The target is glutathione-dependent peroxiredoxin from Gammaproteobacteria bacterium.

Target sequence: MKIECEKTMPEGTFTIMTESGPDQISTDELFKNKTVVLVCVPGAYTPTCSVHHLPGYIESTEQFFSKGVNTIAFMAVNDIFVMNAWGNDQGAGDKVMMLADGNGEYVEKLGLEMDARNFGMGTRGQRFAIVIKNGIVKHIAVEEPGEFNVTKATSILESI

Starting minibinder sequence: NNDHAPLTREQMEIFDLFIYGFPMIMQRLRRDPRFAGVSDAEIWRLTRERVTAKARKKYGGAQDALLARLNRWALRMARANGFN

Backbone model:
């Protein structure tokens, strides 16, 4: 049920923002023949996400690319309008791709969802980072509740 | 929470624990066979105690005022969800 090393990433889609408006990207388009670092946060614009997590990856882009990573992607259970605004506010640009898993369907396929309904946040994703090579999980880091450690850009760089 | 000052690292970590750690601890308890049949109210209470204990173990008493405020908030949220 829960995704783990050496498993294939499940098939699915994410919503992205393009110059022509919202569009979809499939897992085939995202992962096939590529090395991808996929990071999930519980929500765009929350304090840790905005102050430390996303900026850390933006700042480390060159290091990731020099190690053979083709794409750094951030996902969350938010709609694409929120994800796009957050990416723009942070200066993600071409450095980090912003993915909306707006219904939480992909994070549920991973088995890494969090039930936040009692907090008015519905189903959300846990905080995790996955290193994926040609659709196969090579490294996975999932934070313990309320921690911010193993998913930092610096921590993931050490795992590659 | 102070509207005029940014959160400290410790305050941010405690805030994350109460907002994003709390649901995960609840989910783990609800899925644990040892707690099968335990009411939502009791699961909420156990989670609150574990979150508070985790914060106190990590920070000692340095953030007790914030913890007290977040615990009062957690009790109000329990009532809003009908957990008593």
């Amino acid at each position: 049920m829960k995704i783990e090393c050496e498993k294939t990433m499940p098939e699915g889609t994410f919503t992205i923002m393009t110059e022509s408006g919202p569009d979809q990207i499939s897992t085939d388009e995202l992962f096939k023949n590529k090395t991808v670092v996929l990071v999930c946060v519980p929500g765009a614009y929350t304090p840790t996400c905005s102050v430390h997590h996303l900026p850390g990856y933006i700042e480390s882009t060159e290091q990731f690319f020099s190690k053979g990573v083709n794409t750094i992607a951030f996902m969350a259970v938010n709609d694409i309008f929120v994800m796009n605004a957050w990416g723009n506010d942070q200066g993600a640009g071409d450095k980090v791709m912003m993915l909306a898993d707006g219904n939480g369907e992909y994070v549920e396929k991973l088995g890494l969802e969090m039930d936040a309904r009692n907090f008015g946040m519905g189903t959300r994703g846990q905080r995790f980072a996955i290193v994926i090579k040609n659709g196969i999980v090579k490294h996975i880091a999932v934070e313990e509740p309320g921690e911010f450690n193993v998913t930092k850009a610096t921590s993931i760089l050490e795992s590659i | 929470n102070n509207d005029h000052a940014p959160l400290t690292r410790e305050q941010m970590e405690i805030f994350d624990l109460f907002i994003y750690g709390f649901p995960m601890i609840m989910q783990r308890l609800r899925r644990d066979p040892r707690f099968a049949g335990v009411s939502d109210a009791e699961i909420w209470r156990l989670t609150r105690e574990r979150v508070t204990a985790k914060a106190r173990k990590k920070y000692g008493g340095a953030q007790d005022a914030l913890l007290a405020r977040l615990n009062r908030w957690a009790l109000r949220m329990a009532r809003a969800n009908g957990f008593n």

All structures and binding changes described here are computed predictions, not experimental observations.

## Variant 1: I19F and G21F

In binder helix 1, I19 rests on target M121, while G21 grazes target P145 and G146. What happens if both become phenylalanine?

The pair is expected to hurt, so the starting sequence remains the working design. No reliable bound arrangement emerges, leaving no contacts to explain why. Position 21 may lack room for a ring, but neither mutation is tested alone.

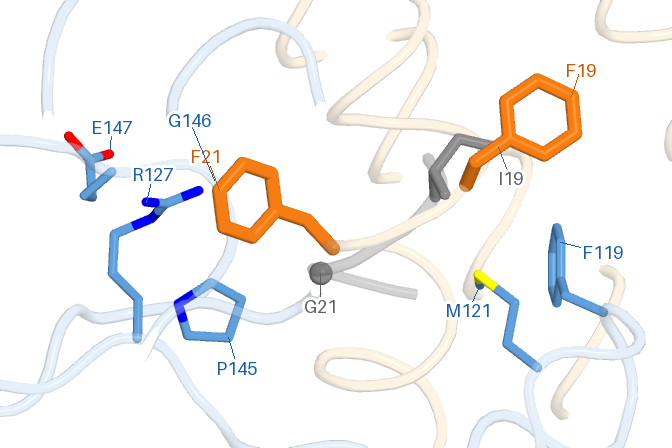
G21F and I19F, with old side chains gray, new ones orange, and target residues, including M121, P145 and G146, blue. The close-ups each come from a single predicted structure, whose polar contacts are dashed; the text counts only contacts that most of the models share.

## Variant 2: M12V and W73L

Binder M12 lies against target P47 and H52, and W73 in helix 3 meets target F119. How do smaller hydrophobic residues fare?

Predicted binding hardly moves, and neither is kept. V12 touches target P47, T48 and V51, while L73 loses steady contact. New interactions, including a salt bridge from binder D16 to target R127, may compensate.

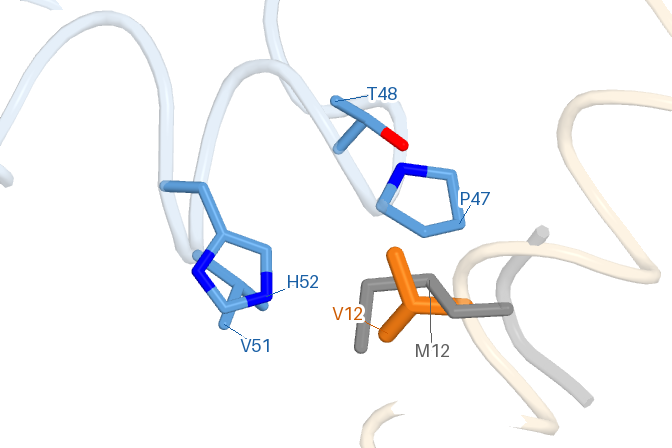
M12V beside target P47, T48, V51 and H52.

## Variant 3: R31G

R31 in binder helix 1 forms a salt bridge with target E113. What does removing its side chain do?

It is expected to make little difference, and R31 stays. Glycine makes no lasting target contact, which suggests the bridge contributes little, as is common when water competes for the charges.

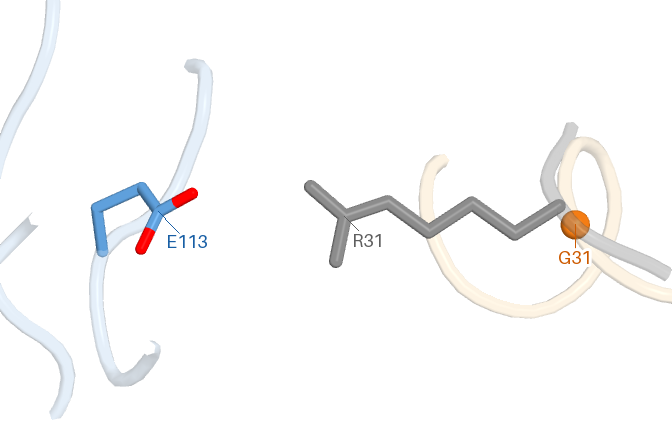
R31G with target E113.

## Variant 4: Y20L and R28E

Binder Y20 sits against target P42, T46, M114 and M121, while R28 pairs with target E144 and touches P145. What follows from shrinking the first and reversing the second's charge?

The predicted effect is neutral, leaving the working design unchanged. L20 holds the same partners except M114, and E28 still touches P145 despite the like charge of nearby E144. Neither the ring nor the salt bridge appears essential.

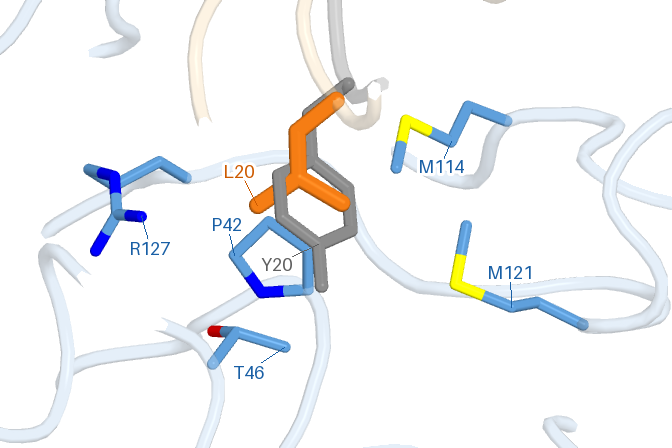
Y20L among target P42, T46, M114, M121 and R127.

## Variant 5: G21N and R30N

Binder G21 skims target P145 and G146, and binder R30 only brushes target D115 and N118. Does asparagine suit these helix 1 sites?

Together the mutations are expected to hurt, and both are dropped. The complex is too uncertain for its contacts to be read. Crowding at position 21 would fit both this result and variant 1, although each includes a second mutation.

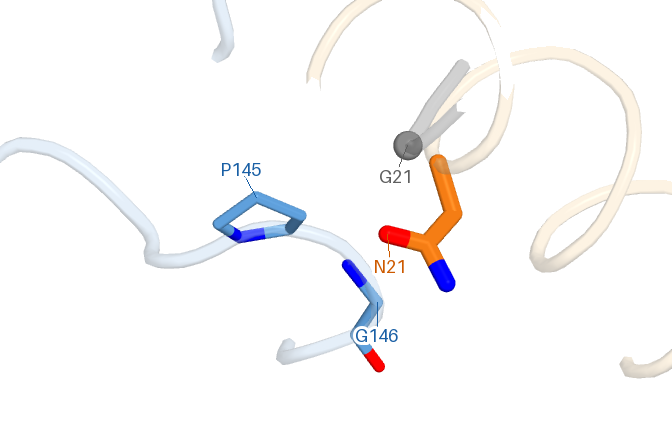
G21N near target P145 and G146.

## Variant 6: P23V

P23 lies within binder helix 1, facing target M114, A116 and F119. How does valine compare?

Valine is expected to help greatly, and P23V joins the working design. V23 touches the same hydrophobic patch. Further along the helix, binder E13 now meets target V51 and hydrogen-bonds to H52, and binder D16 settles against target P47. Binder L7 leaves P47, and M12 leaves H52.

Proline cannot donate a backbone hydrogen bond, so replacing it probably makes the helix more regular and adjusts its seating while keeping a nonpolar group on the patch.

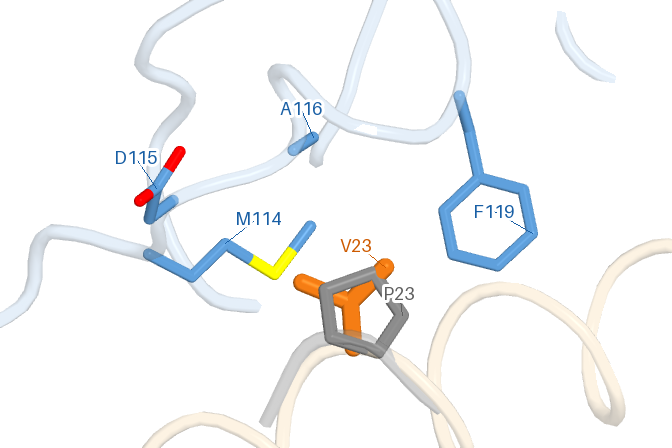
P23V facing target M114, D115, A116 and F119.

## Variant 7: Q27D

Binder Q27 hydrogen-bonds to the backbone of target E113 and D115 and leans on M114. What does a shorter, acidic residue do here?

No real change is expected, so Q27 remains. D27 scarcely reaches that strand, while binder M24 gains contact with target E144. The glutamine's hydrogen bonds may be worth little more than bonds to water.

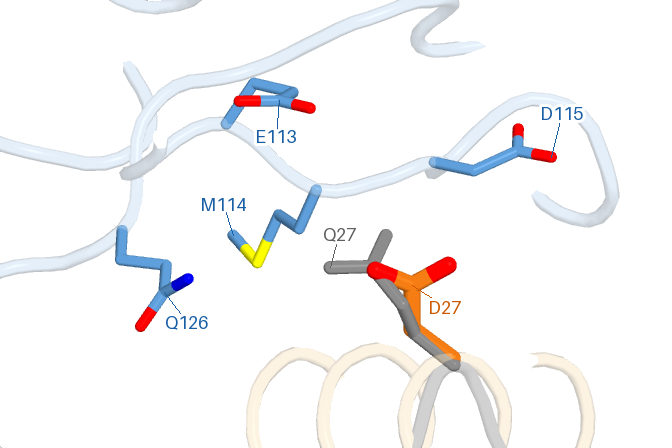
Q27D alongside target E113, M114, D115 and Q126.

## Variant 8: R9K and E13R

Early in binder helix 1, R9 and E13 both touch target V51, and E13 hydrogen-bonds to target H52. How do lysine and arginine perform in their places?

They are expected to neither help nor hurt and are set aside. K9 loses steady contact, but R13 lies along target P47, V51 and H52 and preserves the hydrogen bond. Histidine can donate or accept, which may explain why either charge fits.

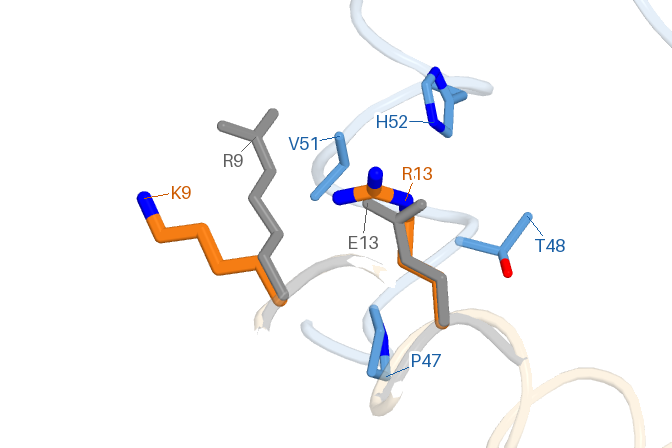
E13R and R9K near target P47, T48, V51 and H52.

## Variant 9: M12Y and D16L

Binder M12 and D16 both touch target P47, and D16 hydrogen-bonds to the side chain and backbone of target T48. What comes of tyrosine at 12 and leucine at 16?

This combination is expected to hurt badly and is discarded. Both new residues still touch P47, and L16 also meets target T46, but the hydrogen bonds to T48 vanish. Leucine may leave those polar groups covered without a partner, though the bulk of Y12 could also contribute.

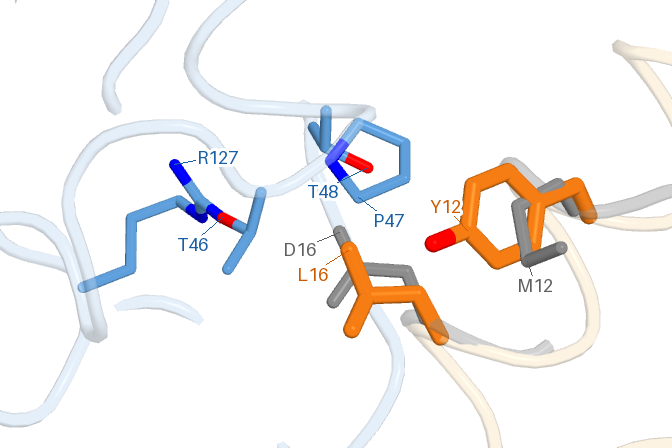
D16L and M12Y with target T46, P47, T48 and R127.

## Variant 10: Y20K and M77V

Binder Y20 contacts target P42 and M114, and M77 in helix 3 contacts target F119. What if they become lysine and valine?

Binding is predicted to stay about level, and neither is adopted. K20 retains P42, and V77 still reaches F119. Lysine's hydrocarbon stem may partly replace the ring, much as leucine seems to.

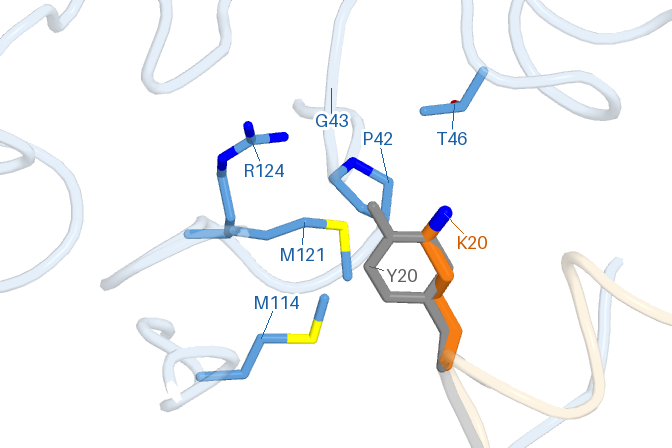
Y20K among target P42, T46, M114 and M121.

## Variant 11: K54R and L75R

K54 in binder helix 2 touches target P145, whereas L75 in helix 3 has no regular target partner. What does arginine at both sites bring?

The pair is expected to help, and both enter the working design. R54 still touches P145, R75 stays off the interface, and binder M24 gains target E144. These modest differences do not clearly explain the gain or show which mutation supplies it.

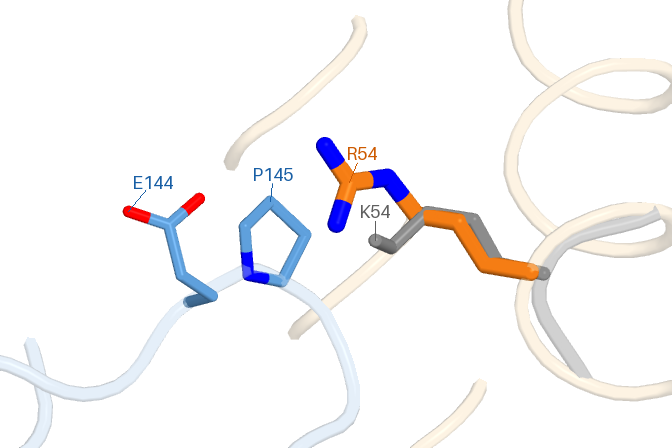
K54R beside target E144 and P145.

## Variant 12: A78M

A78 in binder helix 3 has no persistent contact with the target. Does a longer side chain matter there?

Methionine is expected to hurt, so alanine stays. M78 finds no target partner either, and binder M26 and N81 stop packing against target N118. The added bulk may shift neighbouring parts of the binder.

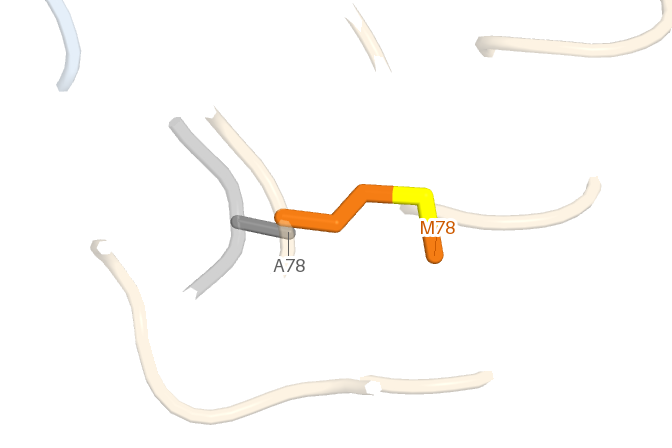
A78M, with no target residue close enough to draw.

## Variant 13: N84Q

N84 ends the binder in a loop, without steady target contact. What does lengthening its amide side chain do?

Essentially no effect is expected, and N84 is retained. Q84 likewise stays clear of the target, so the similar chemistry probably leaves the interface undisturbed.

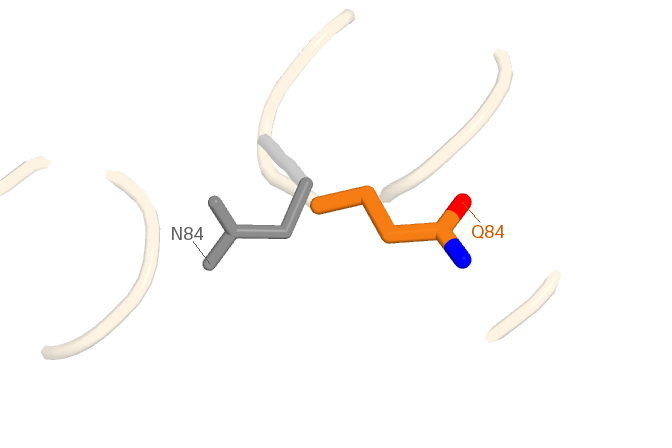
N84Q, with no target residue near enough to show.

## Variant 14: M12E and I43L

Binder M12 rests on target P47, while I43 in helix 2 lies off the interface. How does an acid at 12 fare with leucine at 43?

The prediction is much the same as for the working design, which stands. E12 still touches P47, perhaps through its methylene groups. Binder M26 and R30 lose their contacts with target N118 at no evident net cost.

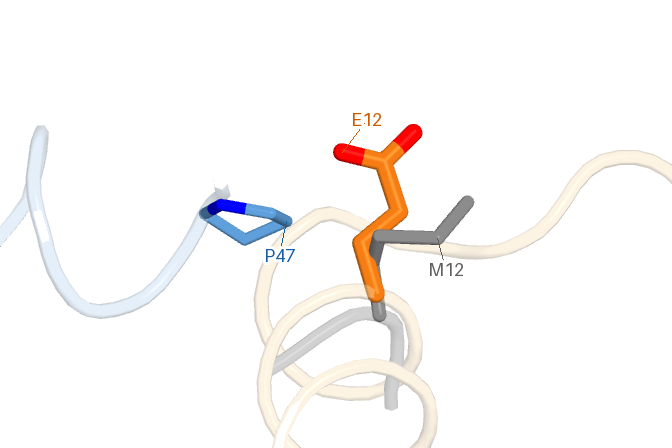
M12E next to target P47.

## Variant 15: M12E

What if binder M12, lying against target P47, becomes glutamate on its own?

Again, binding is expected to hold steady, and methionine stays. E12 preserves the P47 contact, suggesting that this site does not require a fully hydrophobic residue.

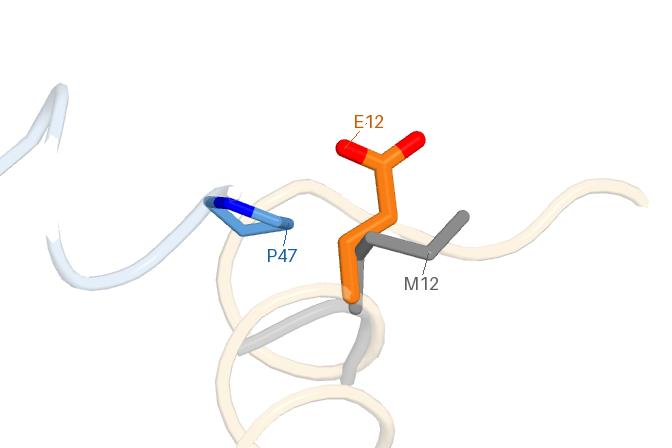
The single mutation M12E with target P47.

## Variant 16: I19W and R48K

Binder I19 now touches target F119, and R48 in helix 2 has no stable target contact. What results from tryptophan at 19 and lysine at 48?

They are expected to leave binding about where it is, and neither is carried forward. W19 spreads across target P42, M114, F119 and M121, but binder L17 loses target T48 and F148, and Y20 changes partners. Gains and losses may cancel. Since a large ring fits here, G21F becomes the likelier problem in variant 1.

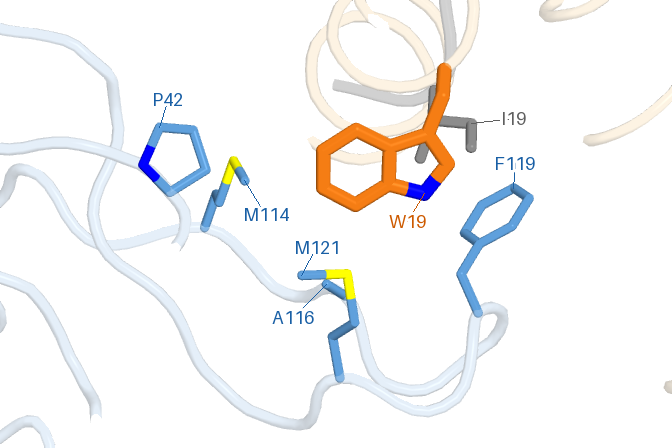
I19W among target P42, M114, A116, F119 and M121.

## Variant 17: W44F

W44 in binder helix 2 lies against target N118 and F119. How does a smaller aromatic ring compare?

The swap is predicted to be roughly neutral, so W44 remains. F44 keeps only F119, and binder I19 loses its contact with that residue. A single ring appears sufficient here.

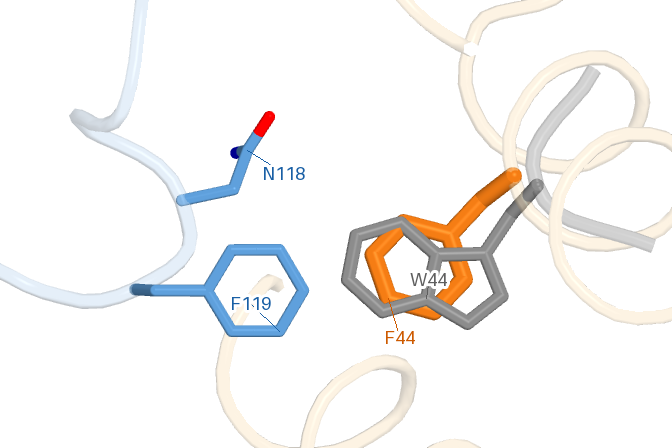
W44F beside target N118 and F119.

## Variant 18: V23I and N84Q

Binder V23 meets target M114, A116 and F119, while terminal N84 has no steady partner. What does an extra carbon on each do?

Neither benefit nor harm is expected, and the working design is unchanged. I23 covers the same patch, and Q84 remains free. Isoleucine probably offers what valine does, a nonpolar side chain with a backbone able to hydrogen-bond along the helix.

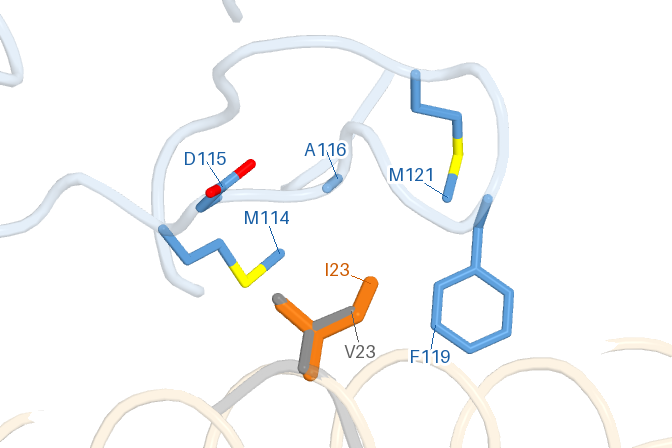
V23I facing target M114, A116, F119 and M121.

## What the predictions favor

The best design overall is variant 11, which carries P23V, K54R and L75R. It is predicted to bind far better than the start, with a confidently modelled interface.

Final sequence: NNDHAPLTREQMEIFDLFIYGFVMIMQRLRRDPRFAGVSDAEIWRLTRERVTARARKKYGGAQDALLARLNRWARRMARANGFN

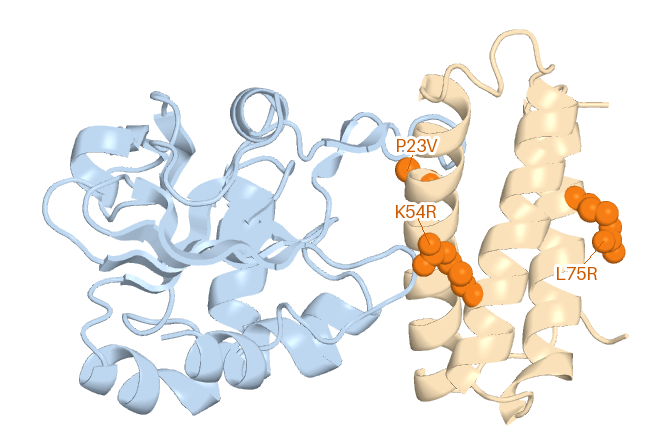
The whole final complex, with the target pale blue, the binder pale orange and side chains that differ from the start as orange spheres.

Binder helix 1 carries most of the interface. The predictions favor nonpolar surface from positions 19, 20, 22 and 23 against target P42, M114, A116, F119 and M121, with binder W44 and W73 also meeting F119. The clearest preference is for valine or isoleucine over proline at 23. Aspartate at 16, hydrogen-bonded to target T48, and glycine at 21 look worth preserving, although that evidence comes from double mutations. Arginines at 54 and 75 are favored as a pair.

Binder positions 12, 13, 20 and 27 accept varied chemistry, and the salt bridges from R28 and R31 each appear dispensable. The predictions argue against combining M12Y with D16L, against enlarging A78 to methionine, and probably against adding a side chain at 21.